Minibinder designs against a WYL domain-containing protein

The target is a WYL domain-containing protein from Exiguobacterium.

Target sequence: MREELLRWMRSGQVTEMVYVDRHGTFSERRVKLIKVQGEYVVAWDLNKQARRTFRIEQVLACLPINERFRKRKAEIG

Starting binder, the first reference: SNNAADRAIDKAIDGALAEMSPAQQIALLERNMKHIERLIRKRPSQEAFYRRVYRKLRRKRRRAVAKLAQ

The two are predicted to dock like this:
Amino acid sequence: MREELLRWMRSGQVTEMVYVDRHGTFSERRVKLIKVQGEYVVAWDLNKQARRTFRIEQVLACLPINERFRKRKAEIG
Amino acid sequence: SNNAADRAIDKAIDGALAEMSPAQQIALLERNMKHIERLIRKRPSQEAFYRRVYRKLRRKRRRAVAKLAQ
């Protein structure tokens, strides 16, 4: 997981992150990764317009949305 | 590997479940299962991963239901 977060952070791509919080609740957020530091990743949450800190071990998936964004843009009539 | 990802998911969920009654566990697991179903529809390229997570949540829910039956 850490290596993928570093890859997306270096590329500057917007990603969709699936995260499990301390209460066991799944969430999905569109984020731009800012930095990876220790056991944490700091990101800008595009929906909440806020800086958030996530524990890396609680990140279930983090994938770029550029391909979907490009495909969705092409499909918008 | 897939084993490492599976262990990380189990650790996160089981940690939360450990502080819950069986009824609370079922409510959480059902909510998360509905969330995963939505992710399968939104992310077809990740379907195999999300179906594996879904099956894991379903097994945990079956165990919690069994606790209520006793």
């Amino acid at each position: 997981m850490r290596e993928e977060l570093l890859r997306w952070m270096r590329s500057g791509q917007v990603t969709e992150m699936v995260y499990v919080d301390r209460h066991g609740t799944f969430s999905e957020r569109r984020v731009k990764l800012i930095k990876v530091q220790g056991e944490y990743v700091v990101a800008w949450d595009l929906n909440k317009q806020a800086r958030r800190t996530f524990r890396i071990e609680q990140v279930l998936a983090c994938l770029p949305i550029n391909e979907r964004f490009r495909k969705r843009k092409a499909e918008i009539g | 590997s897939n084993n490492a990802a599976d262990r990380a998911i189990d650790k996160a969920i089981d940690g939360a479940l450990a502080e819950m009654s069986p009824a609370q566990q079922i409510a959480l697991l059902e909510r998360n299962m509905k969330h995963i179903e939505r992710l399968i529809r939104k992310r077809p390229s990740q379907e195999a991963f999300y179906r594996r997570v879904y099956r894991k949540l379903r097994r945990k829910r079956r165990r919690a239901v069994a606790k209520l039956a006793q």

All structures and outcomes here are computed predictions, with no binding measurements behind them.

1. Binder N32 hydrogen-bonds to the target backbone at G24 and F26, H35 lies along target F26 to E28, and R43 forms a salt bridge with target E16. Is combining N to L at position 32, H to R at position 35 and R to N at position 43 predicted to improve binding, or is it a liability? It's a major liability. No reliable bound arrangement emerges, and the three replacements cannot be judged separately.

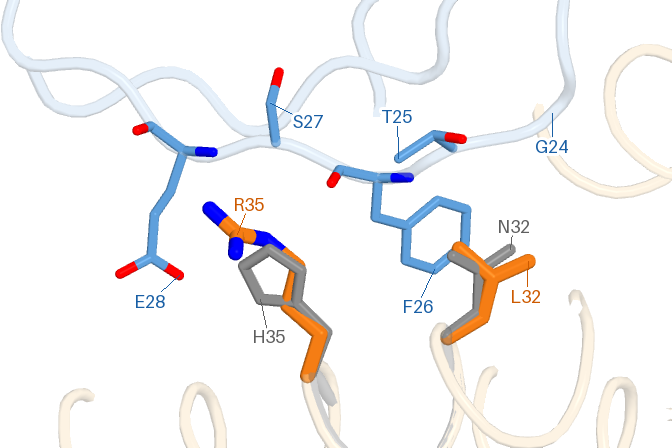
N to L at position 32 and H to R at position 35, overlaid on the reference pose by target G24 to E28, with old side chains gray, new ones orange and target residues blue. The close-ups each come from a single predicted structure, whose polar contacts are dashed; the description keeps to bonds found in a majority of the models.

2. In the binder's second helix, N32 rests against target F26 while making its backbone hydrogen bonds. Does N to S at position 32 strengthen the binder's hold? No, predicted binding gets much weaker. The binder has no dependable placement, perhaps because serine is too short to bridge target G24 and F26.

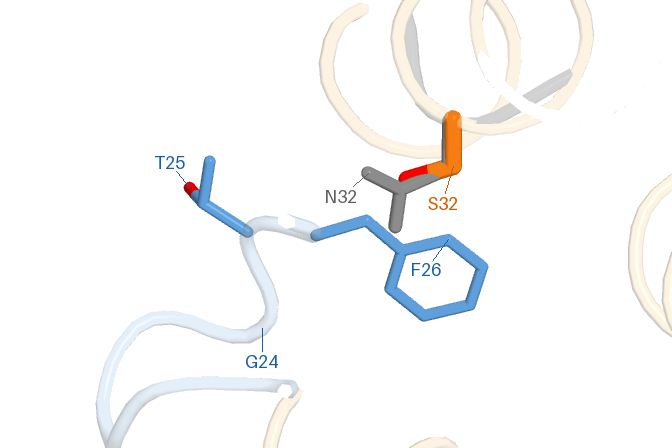
N to S at position 32, overlaid on the reference pose by target G24, T25 and F26.

3. Binder L28 touches target G24, K42 pairs with target E16 and E28, and R43 also pairs with E16. Does a design with L to F at position 28, K to R at position 42 and R to N at position 43 outperform the reference? No, it is predicted to underperform badly. Its placement is uncertain, so contacts cannot identify the cause.

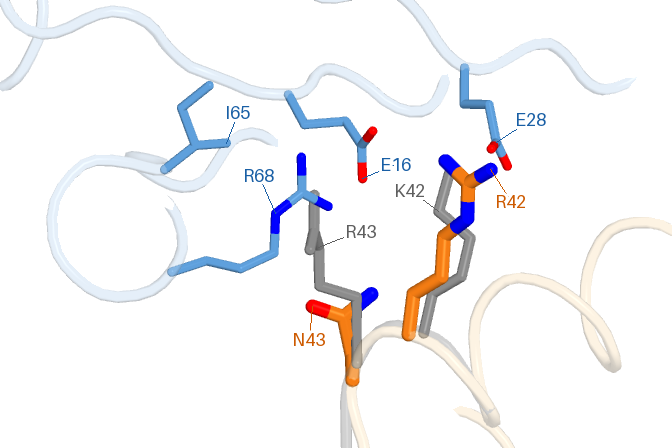
K to R at position 42 and R to N at position 43, overlaid on the reference pose by target E16, E28, I65 and R68.

4. Binder loop residue R43 pairs with target E16 but also lies against the like-charged target R68. True or false: R to H at position 43 would favor binding? False; predicted binding is about the same, and arginine stays. Histidine hydrogen-bonds to target E16, and binder A8 meets target E57. Less repulsion may offset the lost salt bridge.

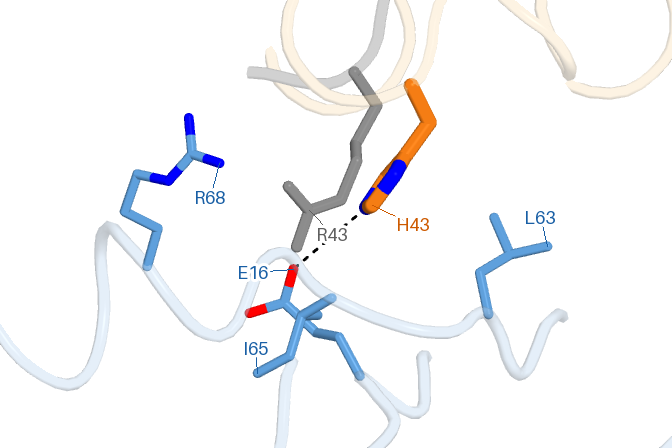
R to H at position 43, with target E16, L63, I65 and R68.

5. L28, in the binder's second helix, sits against target G24. Is the effect of L to Y at position 28 on predicted affinity enhancing, neutral or detrimental? Detrimental. Tyrosine keeps that contact and hydrogen-bonds to the G24 backbone, but binder N32 loses its own bond there, and binder H35 loses its bond to target E28. The larger ring may unsettle these neighbors.

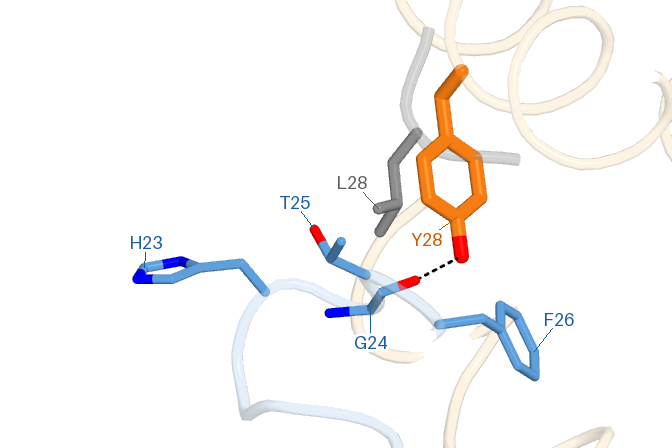
L to Y at position 28, with target H23 to F26.

6. Binder N32 and H35 both bond to the backbone of target F26, while R43 pairs with target E16. Would N to F at position 32, H to Y at position 35 and R to D at position 43 together be a gain or a loss? A large predicted loss, with no trustworthy complex. Crowding at position 32 and repulsion between aspartate and target E16 are both plausible, but neither is isolated.

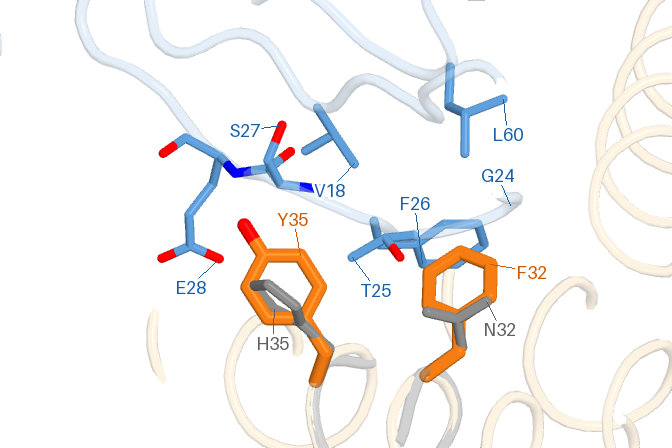
N to F at position 32 and H to Y at position 35, overlaid on the reference pose by target V18, G24 to E28, and L60.

7. Binder L28 offers a nonpolar surface to target G24. Does L to D at position 28 improve modelled binding, or is it a liability? It's a liability, and the binder's position becomes uncertain. A short, charged side chain probably covers the glycine poorly.

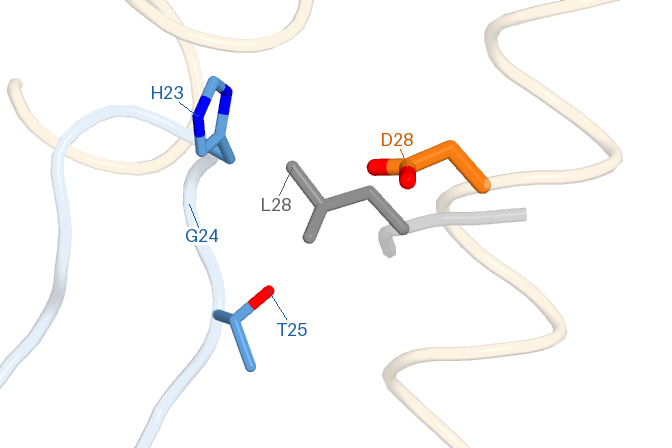
L to D at position 28, with target H23, G24 and T25.

8. Binder N32 bonds to the backbone of target G24 and F26. Does N to V at position 32 tighten the binder's grip? No, computed binding is far weaker, with no well-defined complex. Valine's side chain cannot form hydrogen bonds, and together with the serine result this suggests that both the reach and the polarity of the amide matter.

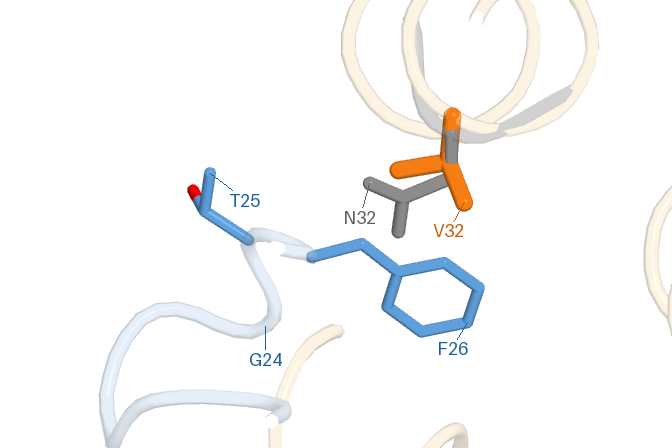
N to V at position 32, overlaid on the reference pose by target G24, T25 and F26.

9. M20, in a binder loop, only grazes target H23. Is it fair to say that M to T at position 20 outperforms the reference? No, predicted performance is on par, and methionine stays. Threonine makes no lasting target contact, suggesting that this position contributes little.

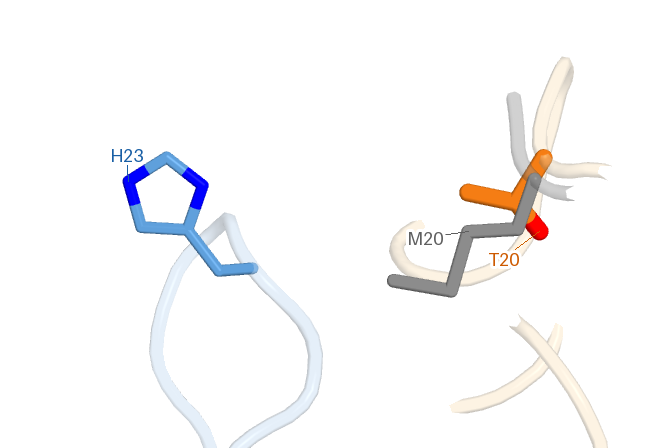
M to T at position 20, with target H23.

10. V53, in the binder's third helix, leans on target F26. True or false: V to E at position 53 would favor binding? True, as predicted, and this design becomes the reference. Glutamate has no persistent target contact here, but the binder shifts: its A8, I9 and R43 now meet target E57, F26 and L63, respectively. Salt bridges from binder K11 to target E57 and from binder R43 to target E16 disappear. The benefit may come indirectly from the new seating.

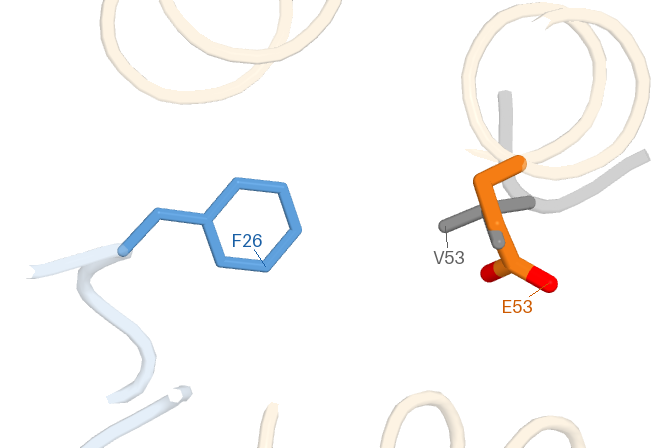
V to E at position 53, with target F26.

11. In the new reference, binder loop residue Q46 has no consistent target partner. Is Q to L at position 46 enhancing, neutral or detrimental for predicted affinity? Neutral, so the reference stands. Leucine reaches target L63, while binder I9 trades target F26 for V20, apparently with little net benefit.

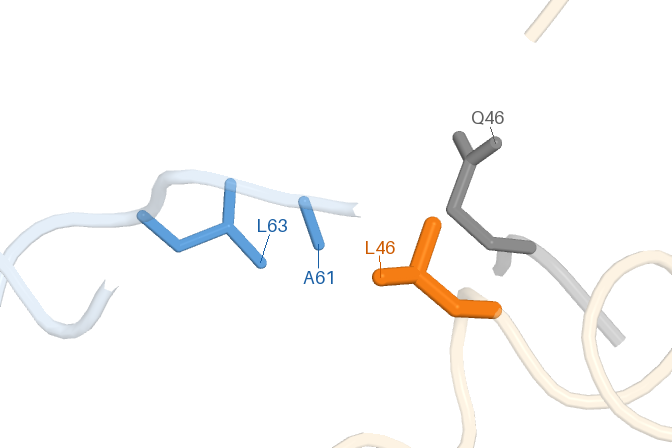
Q to L at position 46, with target A61 and L63.

12. I9, in the binder's first helix, nestles against target F26 and L60. Would I to M at position 9 be a gain or a loss for binding? A predicted loss. Methionine touches target V20 and L60 but leaves F26. Branched isoleucine may fill this hydrophobic patch better than a flexible chain does.

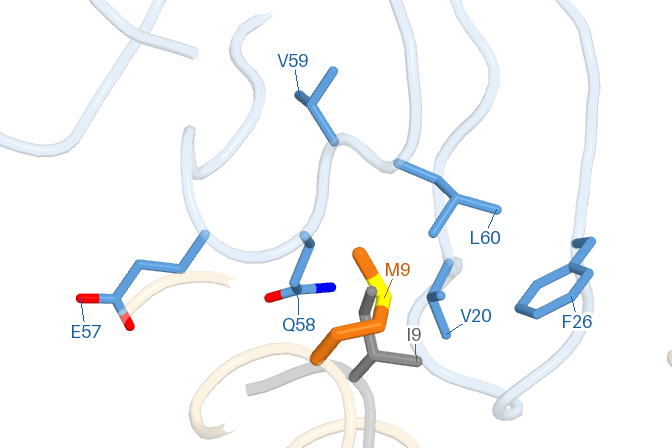
I to M at position 9, with target V20, F26 and E57 to L60.

13. L39, in the binder's second helix, contacts target V18 and L60. Does L to H at position 39 improve expected binding, or is it a liability? It's a severe liability, leaving no credible docked arrangement. A polar ring probably suits these two aliphatic partners poorly.

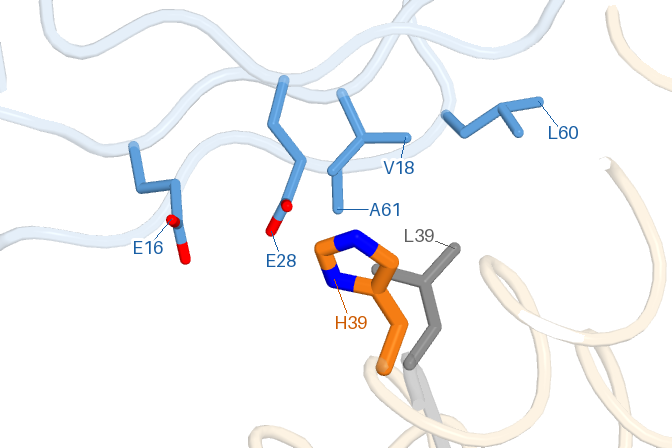
L to H at position 39, with target E16, V18, E28, L60 and A61.

14. Binder L57 reaches target F26 from the third helix. Does L to V at position 57 strengthen the binder's hold? No, predicted binding weakens sharply. Valine has no stable target contact, and binder I9 also loses touch with F26. Leucine's length seems necessary to maintain the packing around that ring.

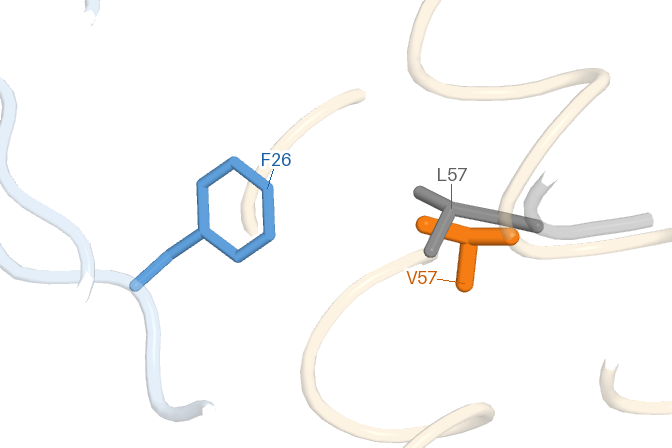
L to V at position 57, with target F26.

15. Binder H35 covers target V18, F26, S27 and E28 and bonds to the F26 backbone. Binder K42 pairs with target E16 and E28, while Q46 lacks a steady partner. Does combining H to F at position 35, K to A at position 42 and Q to L at position 46 outperform the reference? Yes, it is predicted to, and all three carry forward. Phenylalanine covers the same residues without the hydrogen bond, alanine gives up the salt bridges, and leucine just brushes target L63. Binder R43 regains target E16, and binder I9 adds target V20 and Q58. Better nonpolar packing may contribute, but no single replacement can be credited, and leucine at position 46 was neutral alone.

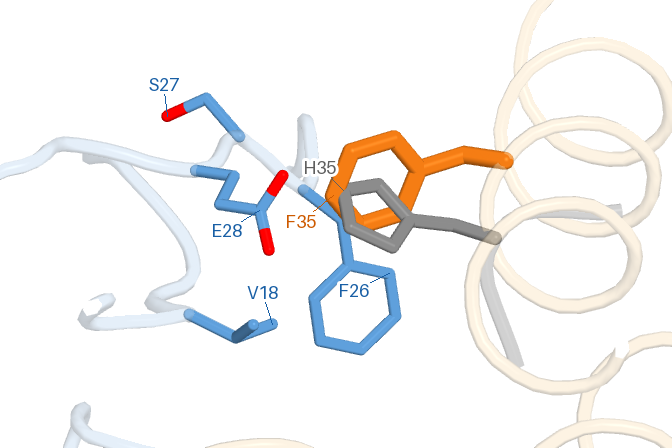
H to F at position 35, with target V18, F26, S27 and E28.

16. Binder S1 has no regular target contact, A5 touches target E57, and I9 lies among target V20, F26, Q58 and L60. True or false: S to D at position 1, A to S at position 5 and I to P at position 9 would together favor binding? False; they are predicted to disfavor it strongly. Proline keeps only target L60, the other two new residues make no steady contact, and binder F35 loses target V18. Proline may distort the first helix, though its effect is not isolated.

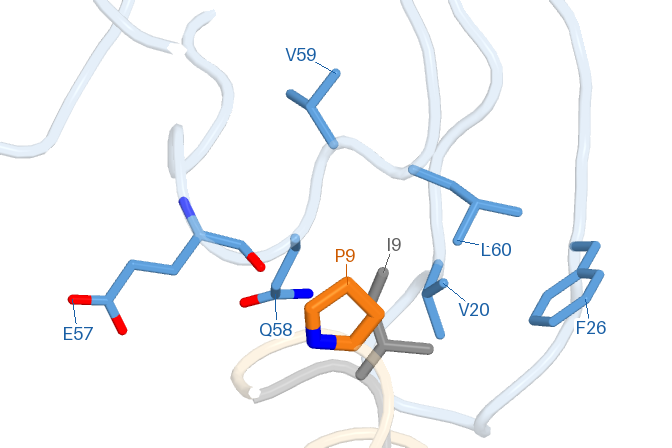
I to P at position 9, with target V20, F26 and E57 to L60.

17. Binder A16 touches target H23, A42 has no steady partner, and R43 engages target E16, L63 and the P64 backbone, near the like-charged R70. Would A to L at position 16, A to K at position 42 and R to N at position 43 be a gain or a loss? A predicted loss. Leucine still meets target H23 and lysine restores salt bridges to target E16 and E28, but asparagine only skims target L63. Binder I9 and E53 both lose contact with target F26. The lost interactions may outweigh the restored ones, though the replacements' separate roles are unknown.

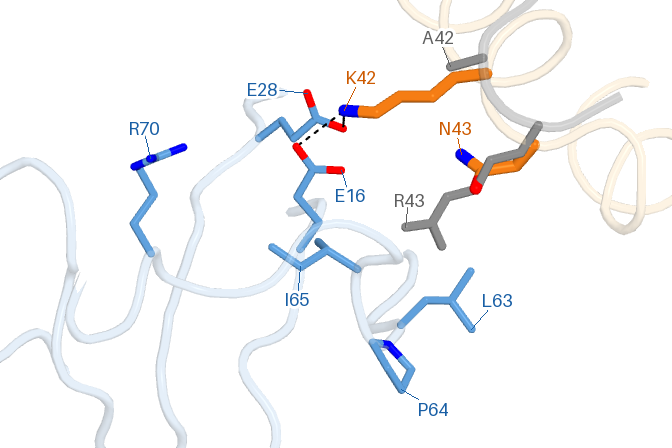
A to K at position 42 and R to N at position 43, with target E16, E28, L63, P64, I65 and R70.

The best overall is design 15, which carries H to F at position 35, K to A at position 42, Q to L at position 46 and V to E at position 53. It is predicted to bind far better than the starting binder, with a confidently modelled interface.

Final sequence: SNNAADRAIDKAIDGALAEMSPAQQIALLERNMKFIERLIRARPSLEAFYRREYRKLRRKRRRAVAKLAQ

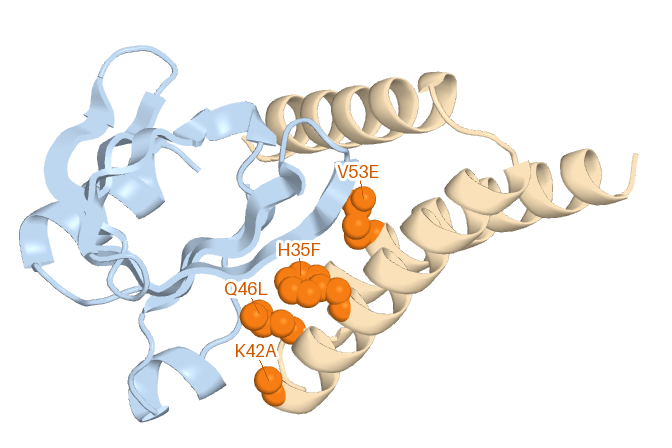
The whole final complex, with the target pale blue, the binder pale orange and side chains that differ from the start as orange spheres.

The predictions favor a binder that surrounds target F26 with hydrophobic side chains from all three helices: I9, I13, F35, I36 and L57. They favor asparagine at binder position 32 to bond with the backbone of target G24 and F26, leucine at 28 over target G24, and leucine at 39 against target V18. Glutamate is preferred to valine at 53, possibly through how it seats the binder. Arginine at 43 engages target E16, although histidine does about as well in the starting binder, and the salt bridges from position 42 appear dispensable.

The predictions disfavor serine or valine at binder position 32, tyrosine or aspartate at 28, histidine at 39, methionine at 9 and the shorter valine at 57. Proline at 9 and asparagine at 43 are suspect, but appear only alongside other replacements. Overall, the models favor preserving the packing and backbone bonds around target F26 over adding polar contacts at their expense.